The target is a dinitrogenase iron-molybdenum cofactor biosynthesis domain-containing protein from Thermodesulfobacteriota, possibly just one domain of it.

Target sequence: MKIAVPIEGEMIAEHFGHAPQFAIYTVEGDTLKKELLVPPPHEPGVIPQWLSSLGVDCILCGMLGHRAVAFFEEFGIKIVSGVPPMPADEAVAQFLAGTLRVTPRFCGGGHGHGCGGHGHRL

Starting nanobody, numbered sequentially along the chain: QVQLVETGGGLVQAGGSLRLSCAASGSISGITSLGWFRQAPGKEREFVATIIRALGSTYYADSVKGRFTISRDNGKNMVYLQMHSLKPEDTAIYYCAANVIRLGRGLEQIYYWGQGTQVTVSS

Co-folded model of the target and the binder:
């Protein structure tokens, strides 16, 4: 599983299109690899296509507009949006632990909350 | 499906120790973390401890920090909860839990639960 996180330094960047880097986390069984990559220029669909070409399965990010959501969905990249300001490594750790809490998405991205056990927020 | 089987519960006096074990079986490739929750009578199920498979990182509820240790056995899909300095308020049913992330047509996050094991701490 490959997880992309737009970053500024160690922190999740609030806007993926202006993030100076992406952290790509490859999770395979008992191993995790982290790569730092410089994204292509922010143009409509360019970054989602680039992440798709890397084999990215999901993105952890702040709030997304519906246009960006449409591009990620077109490329089959799953979206975890509404992640609060925090270190990217910590957000990925909480995601893998099933403890990551996200705020409700403002732009109509729907609420993927609720489960039998507490901690389902995807 | 993931199956979780807990062992090691019992009755112990305050200040005593217990070690809980959990075996995971079935479709275990999607497990991202293994951990423990507990439920005391009349209370909601609460987080105790977890270990993240890919990182080896451990996380604890504040109420158990310094007294409980979570560990896993590589290659056997076993998770352990070593409990020391037990208190009457630790009395609960302890559940093994597995967090599973699946990349089907959508992103799915599912907890699987064991049947639970009773821990009773007498004063």
């Amino acid at each position: 599983m490959k997880i992309a996180v737009p970053i500024e330094g160690e922190m999740i960047a609030e806007h993926f299109g202006h993030a100076p880097q992406f952290a790509i986390y490859t999770v395979e069984g008992d191993t995790l690899k982290k790569e730092l990559l410089v994204p292509p220029p922010h143009e409509p669909g360019v970054i989602p296509q680039w992440l798709s070409s890397l084999g990215v399965d999901c993105i952890l990010c702040g709030m997304l507009g519906h246009r960006a959501v449409a591009f990620f969905e077109e490329f089959g990249i799953k979206i975890v949006s509404g992640v609060p300001p925090m270190p990217a490594d910590e957000a990925v750790a909480q995601f893998l632990a099933g403890t990551l809490r996200v705020t409700p998405r403002f732009c109509g991205g729907g609420h993927g909350h609720g489960c039998g056990g507490h901690g389902h927020r995807l | 499906q993931v199956q979780l089987v807990e062992t090691g519960g019992g009755l112990v006096q305050a200040g005593g120790s217990l070690r809980l074990s959990c075996a995971a079986s079935g479709s275990i490739s999607g497990i991202t973390s293994l951990g423990w929750f507990r439920q005391a009578p009349g209370k909601e199920r609460e987080f105790v401890a977890t270990i993240i498979r890919a990182l080896g990182s451990t996380y604890y509820a504040d109420s158990v920090k310094g007294r409980f240790t979570i560990s896993r056995d590589n290659g056997k899909n076993m998770v352990y909860l070593q409990m020391h300095s037990l208190k009457p308020e630790d009395t609960a049913i302890y559940y093994c839990a597995a967090n599973v992330i699946r990349l089907g047509r959508g992103l799915e996050q599912i907890y699987y639960w064991g049947q639970g094991t009773q821990v009773t701490v007498s004063s």

Every structure and binding effect here comes from computation, so each is an informed guess rather than a measurement.

## Mutant 1

What does Q to Y at position 109, in the binder's CDR3, do?

Prediction: Expected affinity is about unchanged, so the starting design remains the incumbent. The ring rests on the target's G98, which glutamine only grazes, while the binder's L103 and L107 rearrange their contacts to no net benefit.

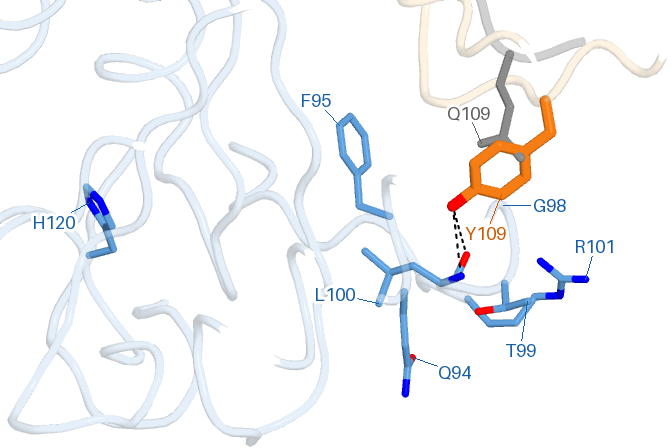
Q to Y at position 109 near G98 and F95, with the old side chain gray, the new one orange and target residues blue. The close-ups each come from a single predicted structure, whose polar contacts are dashed; the description keeps to bonds found in a majority of the models.

## Mutant 2

How does A to V at position 54, in CDR2, fare?

Prediction: This is a much poorer predicted binder, with no reliable placement on the target. Alanine lightly brushes the target's V27 and G29 through L32, where there may be no room for a branched side chain.

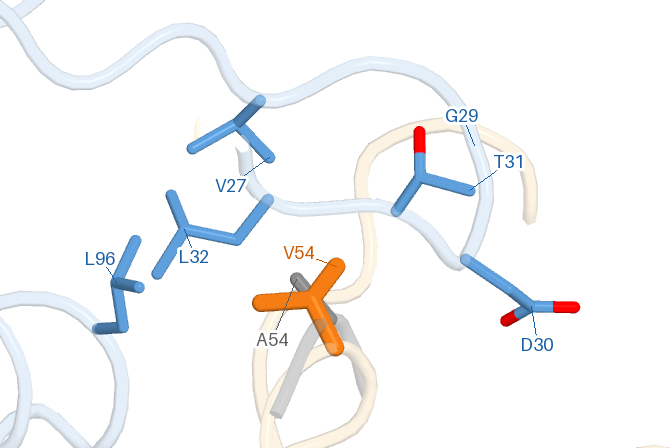
A to V at position 54, near the target's V27, D30 and L32.

## Mutant 3

What follows from R to S at position 53, in CDR2?

Prediction: The replacement is expected to reduce affinity sharply. Arginine lies against the target's G29 and D30 and forms a salt bridge with D30. Short, uncharged serine cannot supply that pairing, which probably explains why no convincing complex emerges.

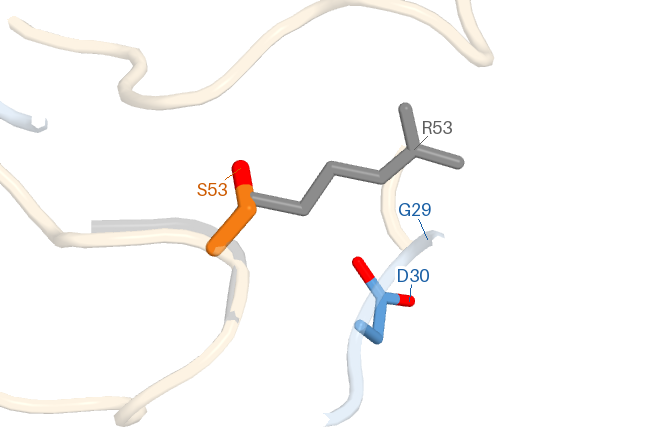
R to S at position 53, with the target's G29 and D30.

## Mutant 4

What is the effect of N to G at position 99, in CDR3?

Prediction: The mutant is a poorer predicted binder, and its placement is uncertain. Asparagine touches the target's A97 and hydrogen-bonds to the L96 backbone. Glycine may leave a gap or make the loop too flexible.

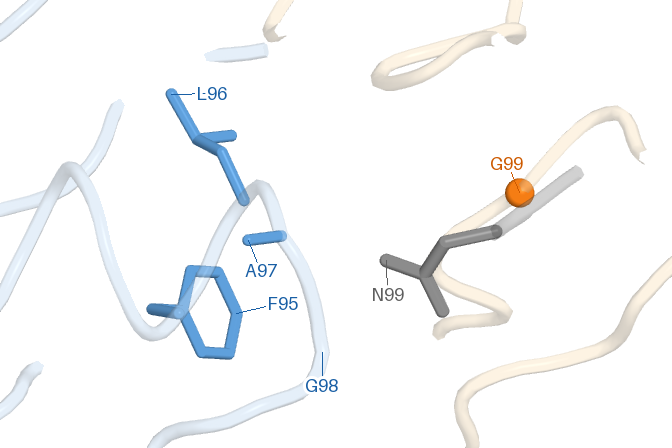
N to G at position 99, near the target's L96 and A97.

## Mutant 5

How does S to E at position 33, in CDR1, compare?

Prediction: It is expected to reduce affinity greatly, and no dependable binding arrangement is found. Serine just reaches the target's L96 and A97. A longer, charged side chain probably fits badly beside these nonpolar residues.

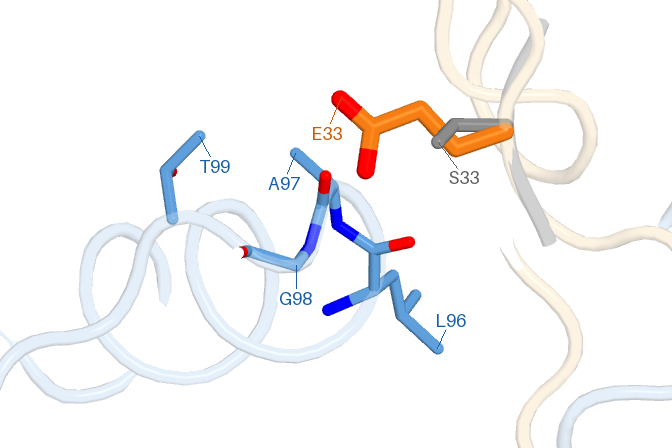
S to E at position 33, overlaid on the earlier design's pose, near the target's L96 and A97.

## Mutant 6

What comes of pairing G to Q at position 104 with Q to I at position 109, both in CDR3?

Prediction: Expected affinity stays about level, and the incumbent stands. Position 104 makes no lasting target contact either way, and I109 only skims the target's F95. The binder's Y111 loses its hydrogen bond to the target's G98 backbone at little apparent cost.

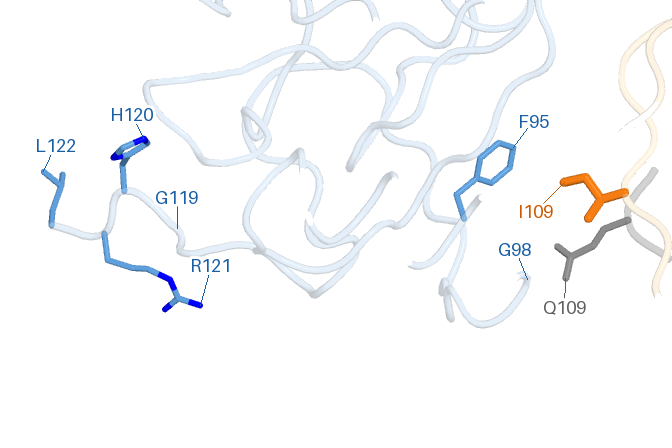
Q to I at position 109, near the target's F95 and G98.

## Mutant 7

What does L to Y at position 107, in CDR3, do?

Prediction: It yields a poorer predicted binder. Tyrosine keeps leucine's contacts with the target's K78 and F95 and adds V80, so the contacts alone do not explain the decline.

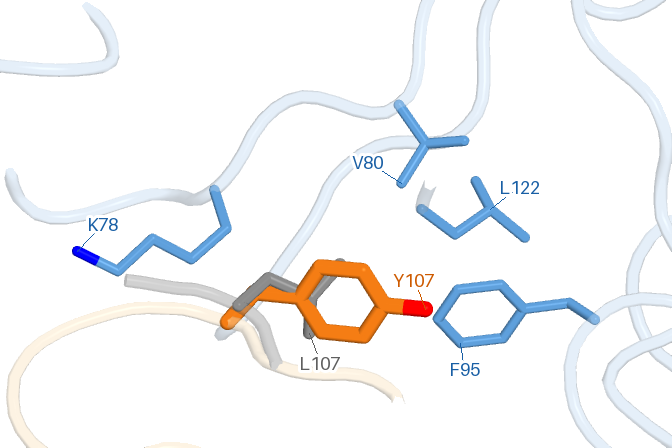
L to Y at position 107, with the target's K78, V80 and F95.

## Mutant 8

How does I to V at position 52, in CDR2, fare?

Prediction: This much better predicted binder becomes the incumbent. Valine retains the target's L96 and A97 but releases A93. The binder's Y59 now meets the target's A93 and Q94 and hydrogen-bonds to E90, although Y111 loses its bond to the G98 backbone. Removing one carbon may let CDR2 settle more closely against this helix.

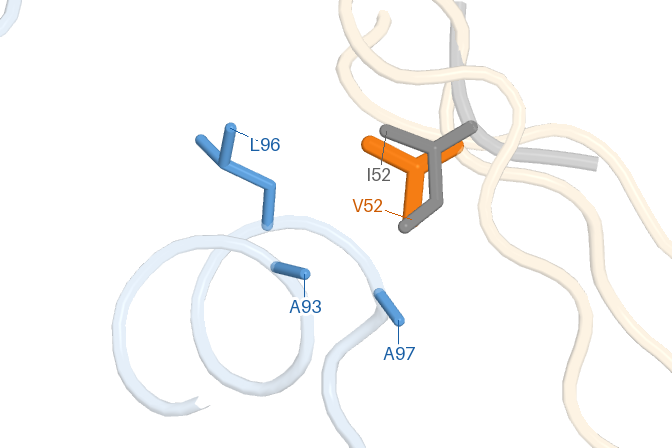
I to V at position 52, with the target's A93, L96 and A97.

## Mutant 9

With V52 in place, what follows from I to Q at position 101, in CDR3?

Prediction: The replacement is expected to reduce affinity. Isoleucine nestles against the target's M1, F95 and L96. Glutamine keeps only F95, and its new hydrogen bond to that residue's backbone apparently cannot repay the lost hydrophobic contact.

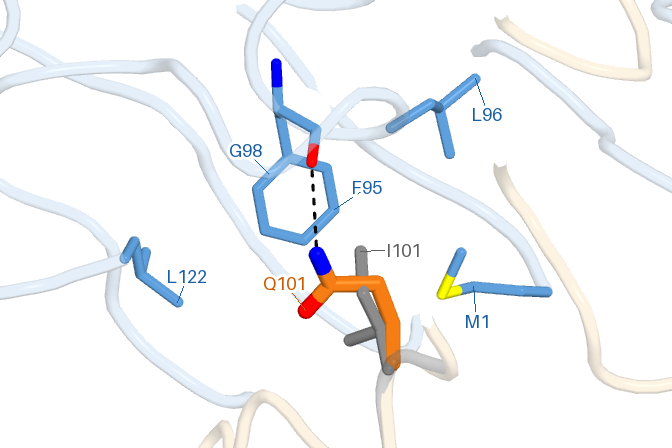
I to Q at position 101, with the target's M1, F95 and L96.

## Mutant 10

What is the effect of A to P at position 54, in CDR2?

Prediction: The result is a far poorer predicted binder. Proline presses on the target's D30 and T31, which alanine merely brushes, and the binder's F47 gains contact with the target's T99. As with valine, extra bulk may crowd this spot, and proline also constrains the backbone.

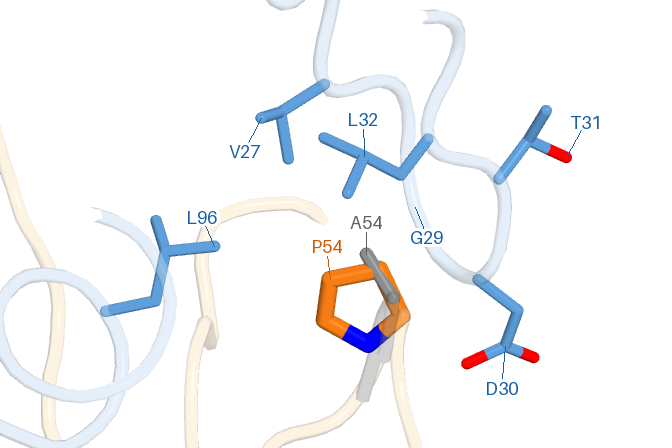
A to P at position 54, near the target's D30 and T31.

## Mutant 11

How does N to L at position 99, in CDR3, compare?

Prediction: It is expected to enhance affinity, and this mutant takes over as incumbent. Leucine gives up the hydrogen bond to the target's L96 backbone and leans on A97, as does the binder's T50. The binder's Q109 loses contact with the target's G98. Taken with the glycine result, this suggests that filling the space matters more than the hydrogen bond.

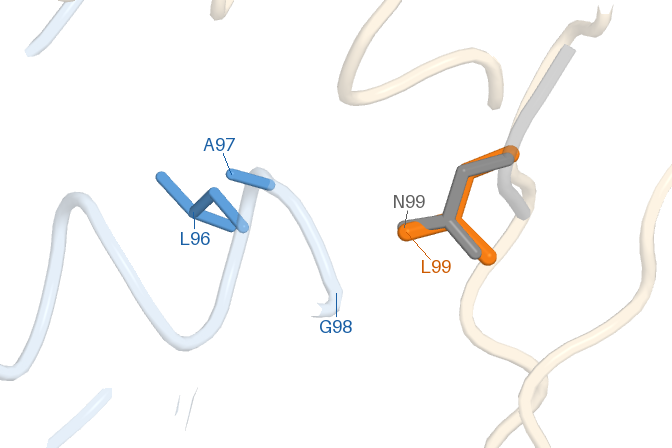
N to L at position 99, with the target's L96, A97 and G98.

## Mutant 12

On the V52 and L99 background, what comes of L to I at position 55 plus Y to F at position 59, both in CDR2?

Prediction: The pair leaves expected affinity much as it is and is not kept. I55 touches the target's L32 and A93, just as leucine does. F59 loses E90 and its hydrogen bond, but keeps the target's A93, Q94 and A97 and adds T99, so the hydroxyl looks dispensable.

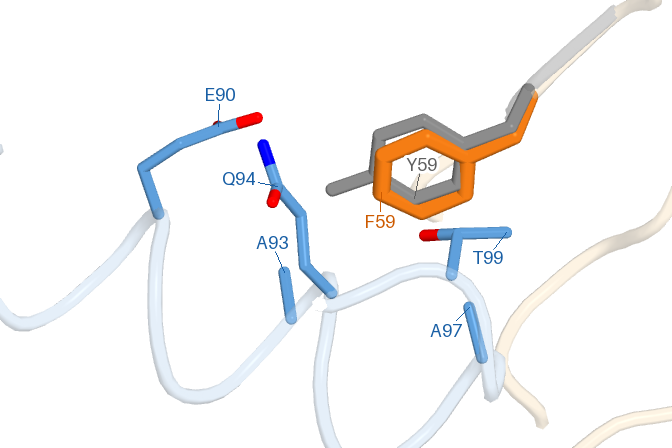
Y to F at position 59, with the target's E90, A93, Q94, A97 and T99.

## Mutant 13

What about L to F at position 55, in CDR2, together with L to F at position 103, in CDR3?

Prediction: This is a better predicted binder and the new incumbent. F55 extends from the target's L32 and A93 to Y25, D89, V92 and L96. F103 adds the target's C58 and K78 to M1 and D57, while the binder's I101 loses M1. Broader coverage by the rings plausibly helps, but neither replacement can be credited alone.

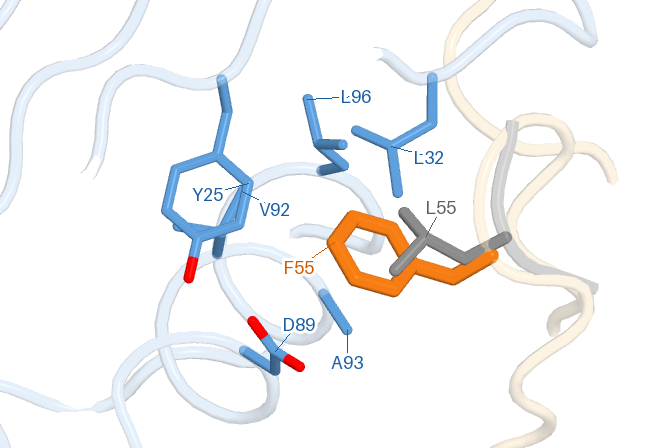
L to F at position 55, with the target's Y25, L32, D89, V92, A93 and L96.

## Mutant 14

With both phenylalanines carried forward, how do F to R at position 55 and G to D at position 106, in CDR3, fare together?

Prediction: Expected affinity scarcely moves, and the incumbent stays. R55 retains only the target's L32, D106 grazes K78 as glycine does, and the binder's Y59 picks up the target's T99. Either the broad contact of F55 is not essential or something offsets its loss.

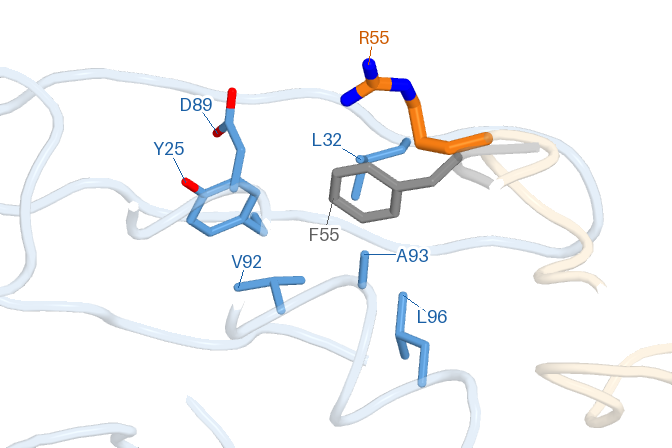
F to R at position 55, with the target's Y25, L32, V92 and L96.

## Mutant 15

What does R to L at position 105, in CDR3, do?

Prediction: It makes a comparable predicted binder and is not adopted. Both side chains hardly reach the target's K78, which may be why the charge matters so little.

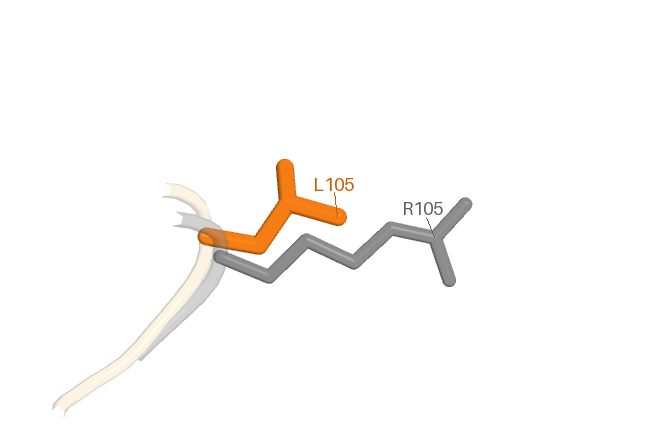
R to L at position 105, with no target residue close enough to draw.

## Mutant 16

What follows from S to V at position 33, in CDR1?

Prediction: It is expected to reduce affinity steeply, and the complex can no longer be modelled with confidence. In the incumbent, serine hydrogen-bonds to the target's L96 backbone. Valine has no hydroxyl and, like glutamate, is larger, suggesting that this site needs a small polar residue.

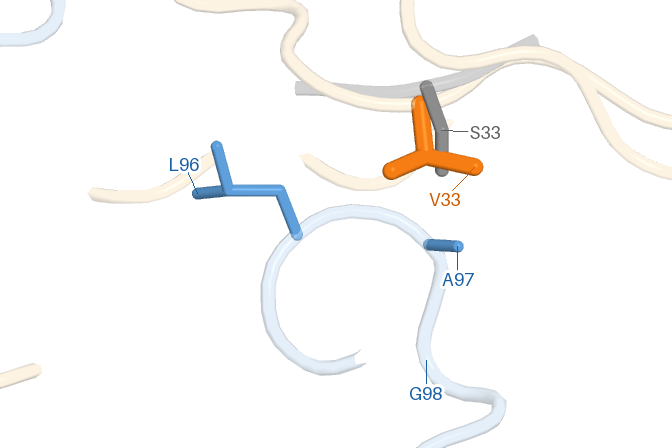
S to V at position 33, overlaid on the earlier design's pose, near the target's L96 and A97.

## Mutant 17

How does Y to I at position 59, in CDR2, compare?

Prediction: Expected affinity holds roughly steady, leaving the incumbent in place. Isoleucine keeps the target's Q94 but loses A93, A97 and the hydrogen bond to E90. The binder's V52 and A54 gain the target's A93 and V27, respectively, perhaps compensating.

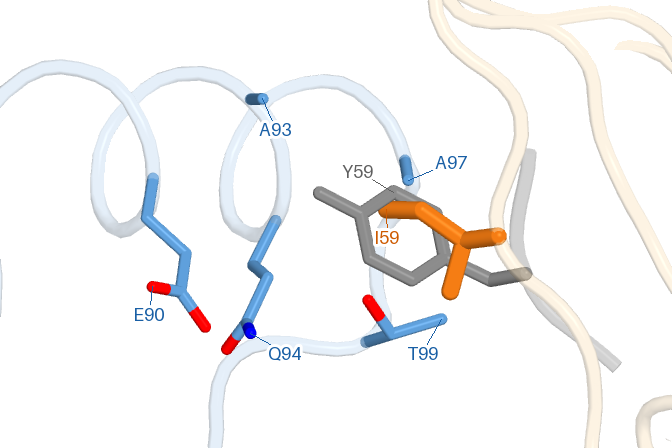
Y to I at position 59, with the target's E90, A93, Q94 and A97.

## Mutant 18

What is the effect of L to F at position 99, in CDR3?

Prediction: The mutant is a similar predicted binder and is not retained. In the incumbent, leucine only skims the target's F95 through G98. Phenylalanine sits more firmly on L96, A97 and G98, but the added bulk brings no evident benefit.

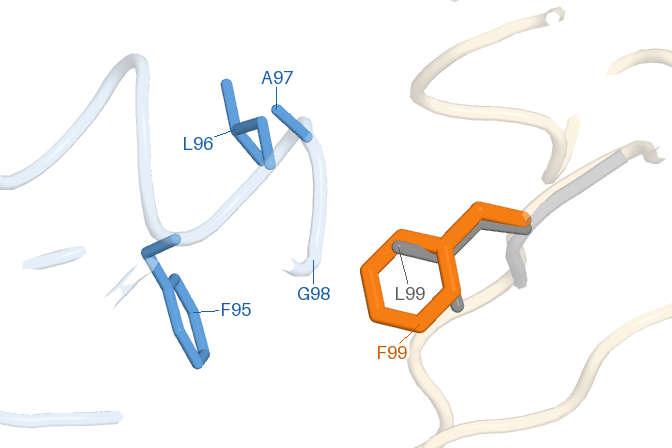
L to F at position 99, with the old binder overlaid on the new pose, near the target's L96, A97 and G98.

## What the predictions favor

The best design is mutant 13, a much better predicted binder than the start, with a confidently modelled interface. It carries I to V at position 52, L to F at positions 55 and 103, and N to L at position 99.

Final sequence: QVQLVETGGGLVQAGGSLRLSCAASGSISGITSLGWFRQAPGKEREFVATIVRAFGSTYYADSVKGRFTISRDNGKNMVYLQMHSLKPEDTAIYYCAALVIRFGRGLEQIYYWGQGTQVTVSS

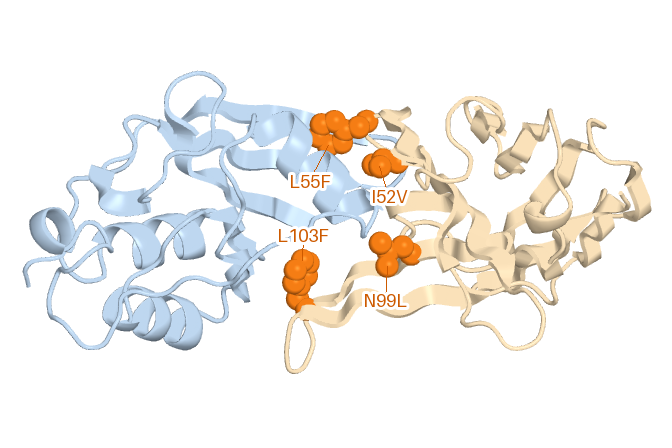
The final complex, with the target pale blue, the binder pale orange and side chains that differ from the start as orange spheres.

The predictions favor a binder that surrounds the target's F95, L96 and A97. The binder's T32 and S33 hydrogen-bond to the L96 backbone, while T50, V52, I101 and L107 cover these side chains. Valine is preferred to isoleucine at position 52, and a sizeable nonpolar residue suits position 99. Phenylalanines at 55 and 103 help as a pair. The target's D30 calls for positive charge, supplied by the binder's R53 and framework R72.

Binder positions 59, 104, 105, 106 and 109 tolerate the replacements tried. The predictions argue against enlarging S33 or A54, removing the arginine at 53, and placing glycine at 99, glutamine at 101 or tyrosine at 107.